# Mutating a minibinder against the ovochymase-2 CUB domain

The target is a CUB domain of ovochymase-2 from the frog Xenopus laevis. The binding site comprises an exposed β-strand near the start of the domain, a neighboring strand and nearby loops.

Target sequence: CGSFAVLFEEGEIQSMNYPENYLSNSRCHWIIHGPSGSYIKLQFEDFALEPSDDCRSDYLAVYQDLAAEDKIETFCGFSLPAPVYSTTAVMHIKFSTDERDNDKGFRATFTFV

Starting minibinder, 65 residues: GPPAVEIPARIGGKNILYVIETYDYNRIYRVLREVIKNADKFQIIVDDDEELLKFVLSAVEELRQ

This is the structural model for those sequences.
């Protein structure tokens, strides 16, 4: 975290230290760059982020452009999110944590469809 | 200090990590070209520097052409 991980093959992402608690005051970025003409499916296998109003504290935000301007959805809390699909060949995933309570984090797989 | 790019790559059955700390973007470009040409798999880890990230992404799009 503190950097951008650019990924080109189907695989898996997870919060730092998963399945141990993630770190405070972190910003982590994954940019998934699929083949031209494909879409990206992000499927959560595990998810536990400390909940907050409007997910303003700890959150995982998913965008469908490189610049993180076209948001699909923001997640927090303890419910396993439904799969997320992009409408482009790019998915930018931002994980942001504040200084407060931490939890297990997340583990997700991504495939090109 | 200068910004960093790290490129973990799988080349010829071996895992290789390239670490480039430089203000000279041409050095980054040359490593990207070598990796894209020869690696079975790779990732690119870019410091939190928006100008560097844009350069890297543009270079990769060009080189994968």

All structures and binding effects described here are computed, and none is measured.

The binder's third strand pairs with the exposed strand through backbone hydrogen bonds, from I44 to target V6 and from V46 to target F4. Binder K41, F42, Q43 and D48 rest against target E9, F8, L7 and F4, respectively. On the binder's second helix, L53 meets target F4 and I31, L57 meets target V6 and L66, and V60 and R64 lie against target F8.

Each variant is made from the best design so far and compared with it. All mutations are in the binder.

## V46L

Binder V46 pairs its backbone with target F4. What happens with the longer leucine here?

Predicted binding is reduced, so valine stays. The backbone bond survives, but binder L57 loses contact with target V6. Leucine may disturb the packing between strand and helix, and it generally favors strands less than valine does.

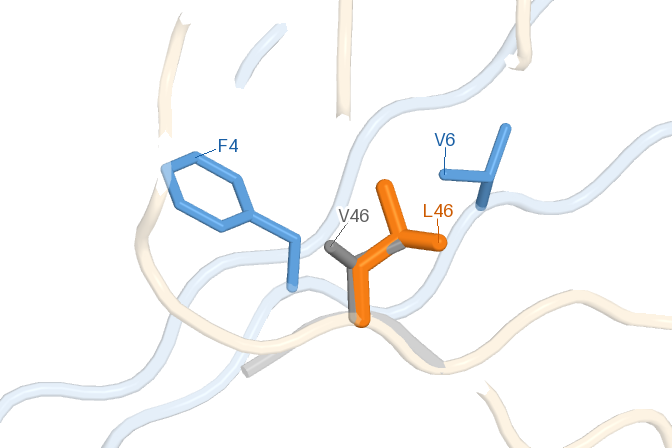
V46L beside target F4 and V6, with the old side chain in gray, the new one in orange and target residues in blue. Dashes in these pictures mark polar contacts in a single prediction; the discussion ignores those that don't recur across predictions.

## D47E

Binder D47, in the loop after the third strand, only grazes target S3 and F4. Does lengthening it to glutamate matter?

Predicted binding is essentially unchanged, and the mutation is not kept. Glutamate carries the same charge and makes the same marginal contacts.

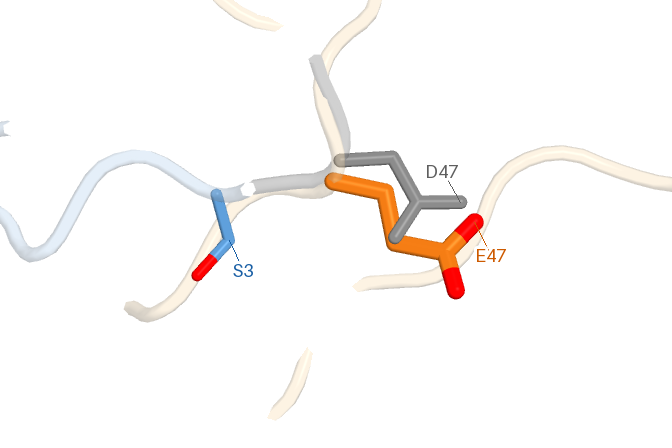
D47E beside target S3.

## D47T

What if binder D47, with its light touch on target S3 and F4, becomes an uncharged threonine?

The modelled interface holds about level, and aspartate remains. Threonine also just brushes those residues, suggesting that the charge here matters little in this design.

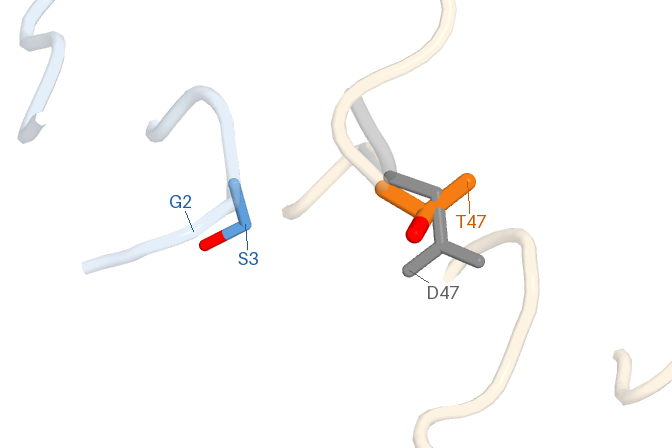
D47T with target G2 and S3.

## I44Y

Binder I44 hydrogen-bonds to the backbone of target V6 and leans on target F8. How does tyrosine fare in this strand position?

The variant is a far poorer predicted binder and is dropped. It has no reliable placement on the target, so new contacts cannot be read. The large ring plausibly crowds a space that must close for the strands to pair.

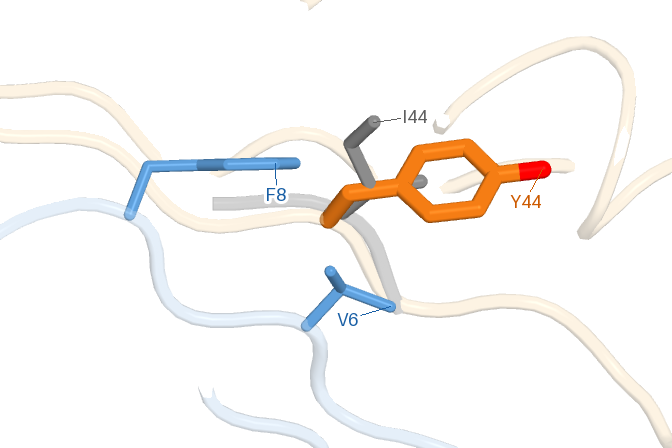
I44Y with target V6 and F8.

## I45E

Binder I45, in the third strand, makes only glancing contact with target S3, F4 and A5. What does glutamate do here?

Predicted binding is much weaker, and isoleucine is retained. No dependable bound arrangement emerges. Position 45 lies between the residues that bond to the target's backbone, so a charged residue with less preference for strands may unsettle the pairing.

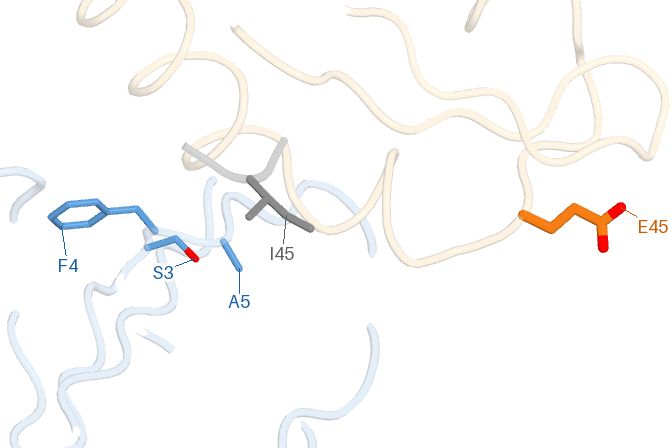
I45E, laid onto the earlier design's pose, with target S3, F4 and A5.

## F42M

Binder F42, early in the third strand, lies against target F8. What follows from exchanging its ring for methionine?

The modelled interface improves, and this becomes the best design so far. M42 keeps the contact with target F8 and adds a backbone hydrogen bond to target E9. Binder I44 now packs against target V6, while binder L57 takes over from L53 at target I31. A flexible hydrophobic chain may let the strands settle together more closely.

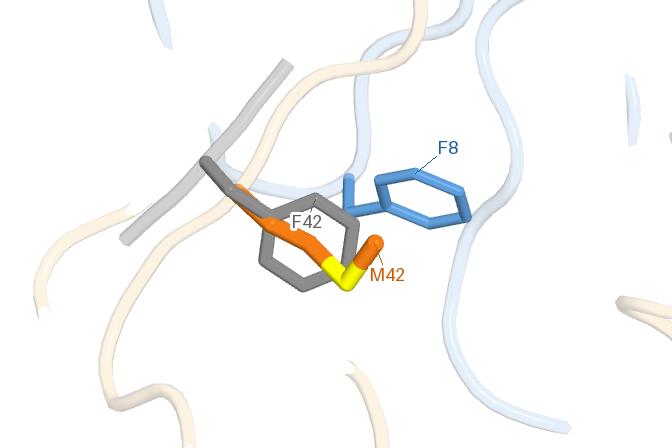
F42M beside target F8.

## M42I

Binder M42 touches target F8 and hydrogen-bonds to target E9. How does isoleucine compare?

Predicted binding is greatly reduced, so methionine stays. I42 still meets target F8, but the hydrogen bond goes, as does the packing of binder I44 against target V6. Binder L53 regains target I31. Hydrophobicity alone seems insufficient: methionine's unbranched chain may fit where isoleucine and phenylalanine are less adaptable.

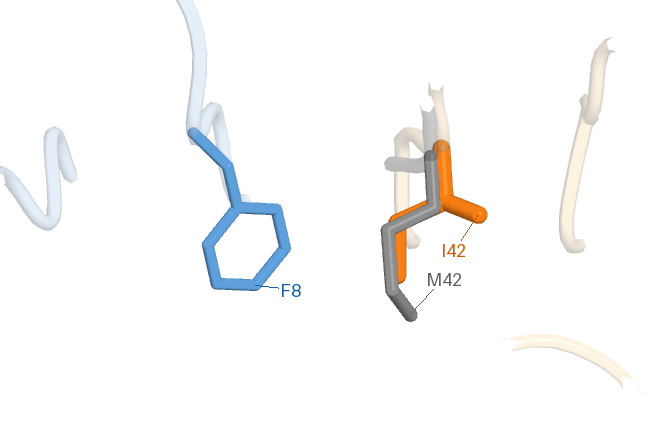
M42I beside target F8.

## Q43R and D48P

Binder Q43 rests on target L7 from the strand, and D48 on target F4 from the loop. What if they become arginine and proline?

Predicted binding is about the same, and neither mutation is carried forward. Both new residues keep the old partners, while contact with target I31 shifts from binder L57 to L53. These positions may be tolerant, although opposing effects could be cancelling.

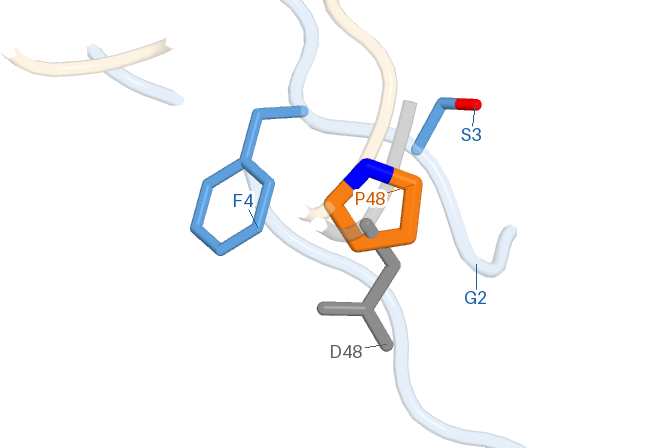
D48P with target G2, S3 and F4.

## K54F

Binder K54, on the second helix, has no consistent contact with the target. What does phenylalanine change?

Predicted binding is stronger, and K54F joins F42M in the best design so far. F54 reaches target A67. Binder L53 recovers target I31, while binder D48 leaves target F4. The likely benefit is a nonpolar ring covering a small hydrophobic spot on the target loop that lysine leaves unused.

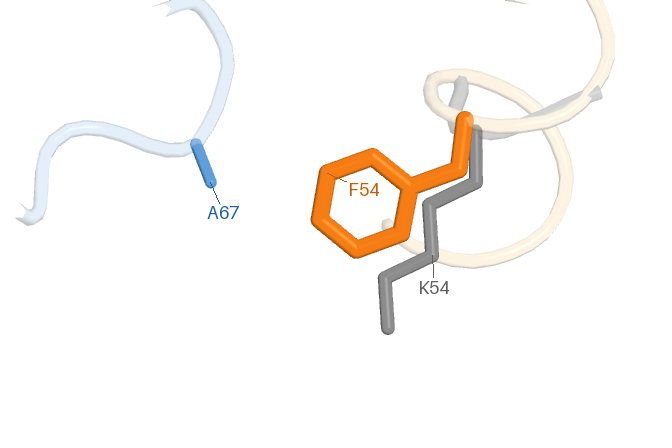
K54F beside target A67.

## M42F and E50L

Binder M42 engages target F8 and E9, while E50, on the second helix, has no regular target partner. What comes of restoring phenylalanine at 42 and placing leucine at 50?

The modelled interface deteriorates sharply, and the pair is discarded. L50 reaches target A67, and F42 touches target F8 but lacks the bond to target E9. Binder L57 gains contact with target F8 as binder R64 loses it. The result agrees with the earlier preference for methionine, but the two effects cannot be separated here.

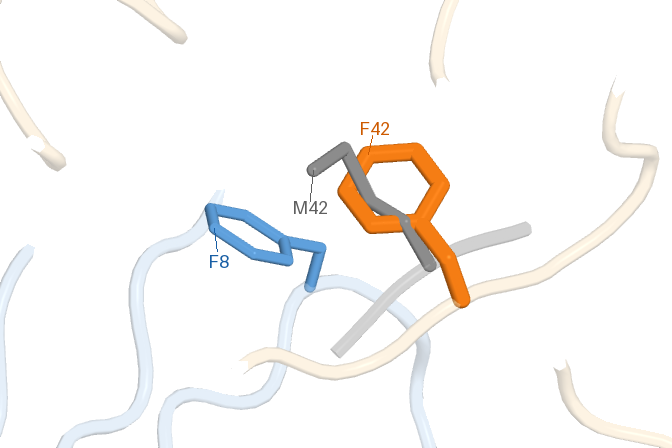
M42F beside target F8.

## K41Y and V46H

In the binder's third strand, K41 lies against target E9 and V46 pairs with target F4. How do tyrosine at 41 and histidine at 46 fare together?

They give a much poorer predicted binder, with no trustworthy position on the target, and neither is kept. Removing a positive charge near target E9 could be costly, as could putting a polar ring at 46. Either or both may be responsible.

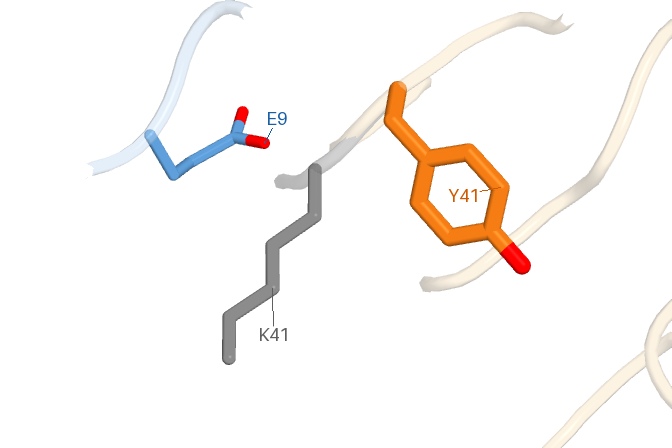
K41Y, laid onto the earlier design's pose, beside target E9.

## V46Y

What if binder V46, the backbone partner of target F4, changes by itself to tyrosine?

Predicted binding is far weaker, and valine stays. The model finds no convincing way to seat the binder. Although the hydrogen bond belongs to the backbone, the side chain probably has little room, which would also fit the result with leucine.

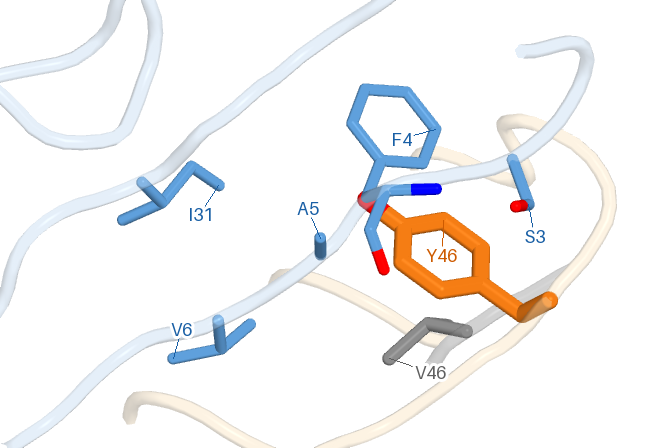
V46Y, laid onto the earlier design's pose, with target S3, F4, A5, V6 and I31.

## L53W

Binder L53 reaches from the helix to target F4 and I31. What is the effect of tryptophan?

Predicted binding is heavily reduced, so leucine is retained. W53 keeps target F4 but touches target H92 in place of I31. The broad ring seems unable to occupy leucine's hydrophobic niche.

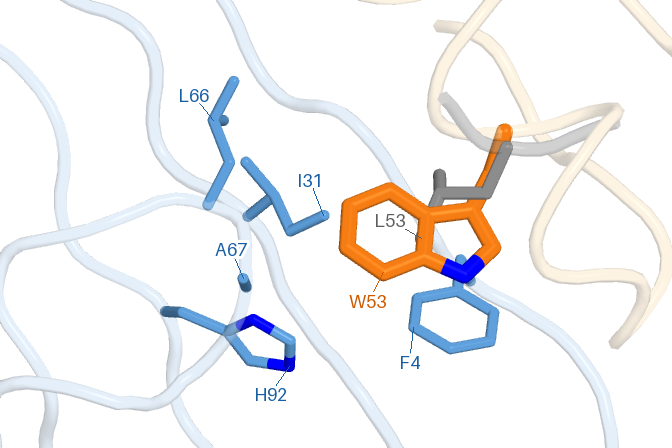
L53W with target F4, I31, L66, A67 and H92.

## D47E and E50L

Binder D47 skims target S3 and F4, and E50 has no lasting target contact. What happens with glutamate at 47 and leucine at 50?

The variant is a much poorer predicted binder and is set aside. E47 remains peripheral and L50 meets target A67. Binder F54 adds target L66, and binder L57 adds target F8 and H33. These added contacts do not explain the loss.

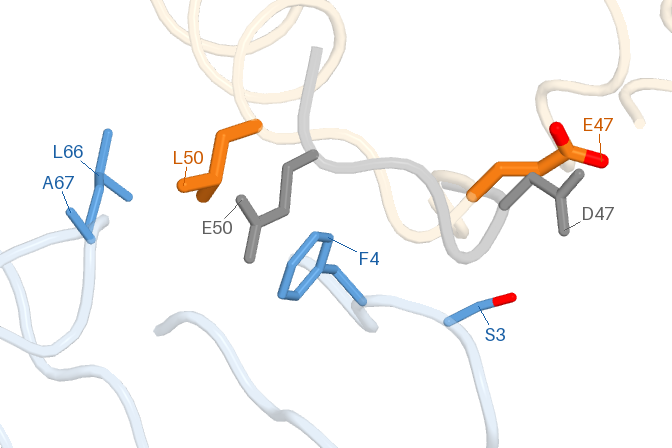
D47E and E50L with target S3, F4, L66 and A67.

## P8I and E50L

Neither P8, in the binder's first strand, nor E50, in its second helix, steadily touches the target. What if they become isoleucine and leucine?

Predicted binding is improved, and both mutations enter the best design so far. I8 makes no regular target contact, while L50 rests on target A67. Binder F54 gains target L66, and binder L57 gains target F8 and H33.

The same gains appear with D47E and E50L, so they cannot account for the opposite outcomes. Replacing proline may steady the binder's own sheet by restoring a backbone hydrogen-bond donor. Neither mutation is tested alone, however, so the credit belongs to the pair.

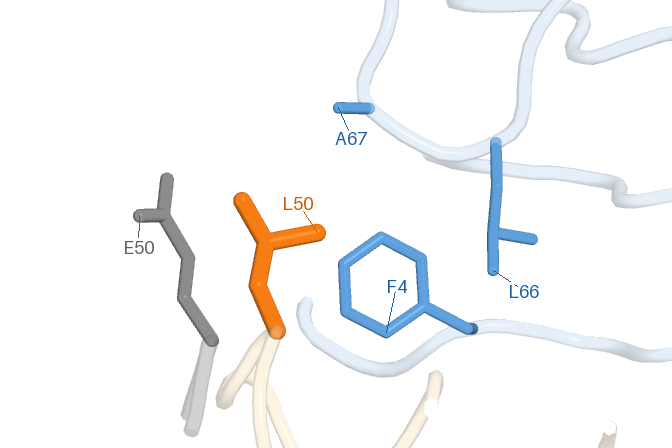
E50L with target F4, L66 and A67.

## V46K

Binder V46 still bonds to the backbone of target F4. How does a long, charged lysine behave here?

The modelled interface deteriorates severely, and the mutation is rejected. The binder has no well-defined placement. Taken with leucine and tyrosine, this suggests that the position suits a compact, nonpolar residue that favors strands.

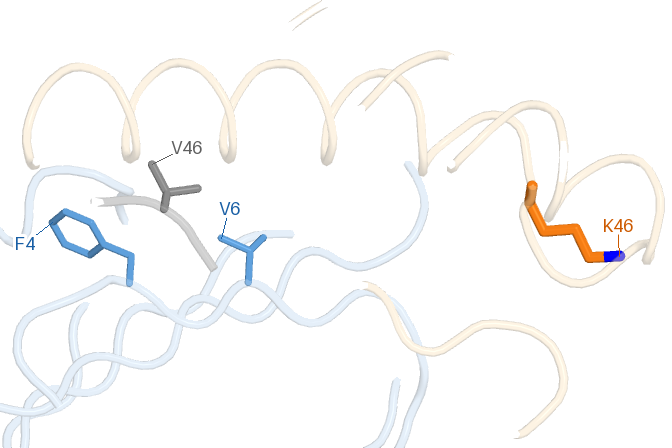
V46K, laid onto the earlier design's pose, with target F4 and V6.

## L57Q

Binder L57 now sits among target V6, F8, H33 and L66. What does polar glutamine do in this helix position?

Predicted binding is weaker, and leucine stays. Q57 hydrogen-bonds to target H33 and still touches it and target L66, but loses target V6 and F8. Binder E61 also loses its own hydrogen bond to target H33. The new bond probably fails to repay the lost bond and hydrophobic packing.

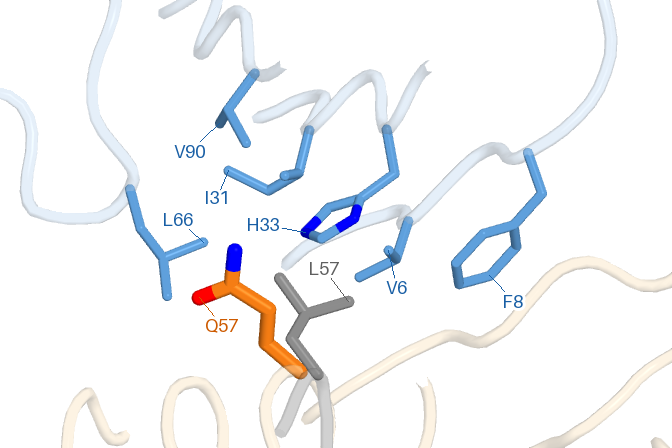
L57Q with target V6, F8, I31, H33, L66 and V90.

## The resulting design and what the target favors

The best design overall carries P8I, F42M, E50L and K54F. It is a far better predicted binder than the starting design, and its interface is modelled with confidence.

Final sequence: GPPAVEIIARIGGKNILYVIETYDYNRIYRVLREVIKNADKMQIIVDDDLELLFFVLSAVEELRQ

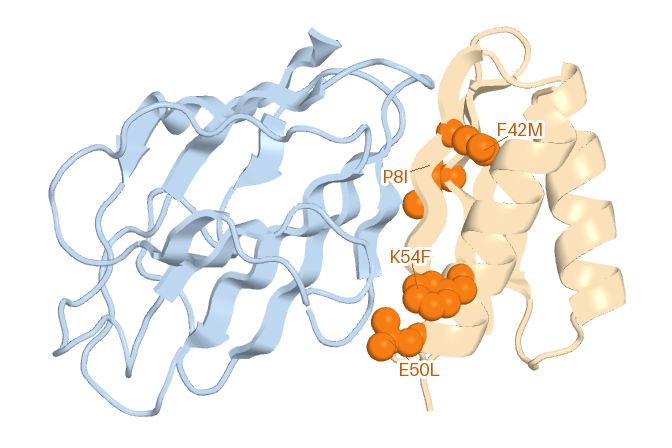
The whole final complex, with the target in pale blue, the binder in pale orange and side chains that differ from the start as orange spheres.

The predictions favor a binder strand that pairs with target F4 and V6, using the compact, β-branched V46 and I44. Between them, binder I45 rests on target A5 in the final model. At binder position 42, flexible methionine suits target F8 better than phenylalanine or isoleucine, although its hydrogen bond to target E9 does not appear in the final interface.

Beside this strand, they favor a hydrophobic helix face. Binder L53 covers target F4 and I31, and L57 spans target V6, F8, H33 and L66. Binder V60 and R64 flank target F8, while E61 supplies a hydrogen bond to target H33. The binder's aromatic F54 extends the face over target L66 and A67. Binder L50 also reaches target A67, but is favored only in combination with P8I among the variants tried.

The predictions argue against tyrosine at binder position 44, glutamate at 45, larger or charged residues at 46, tryptophan at 53 and polar glutamine at 57. Overall, they favor keeping the paired strand and central leucines snug while adding nonpolar contact at the rim of the site.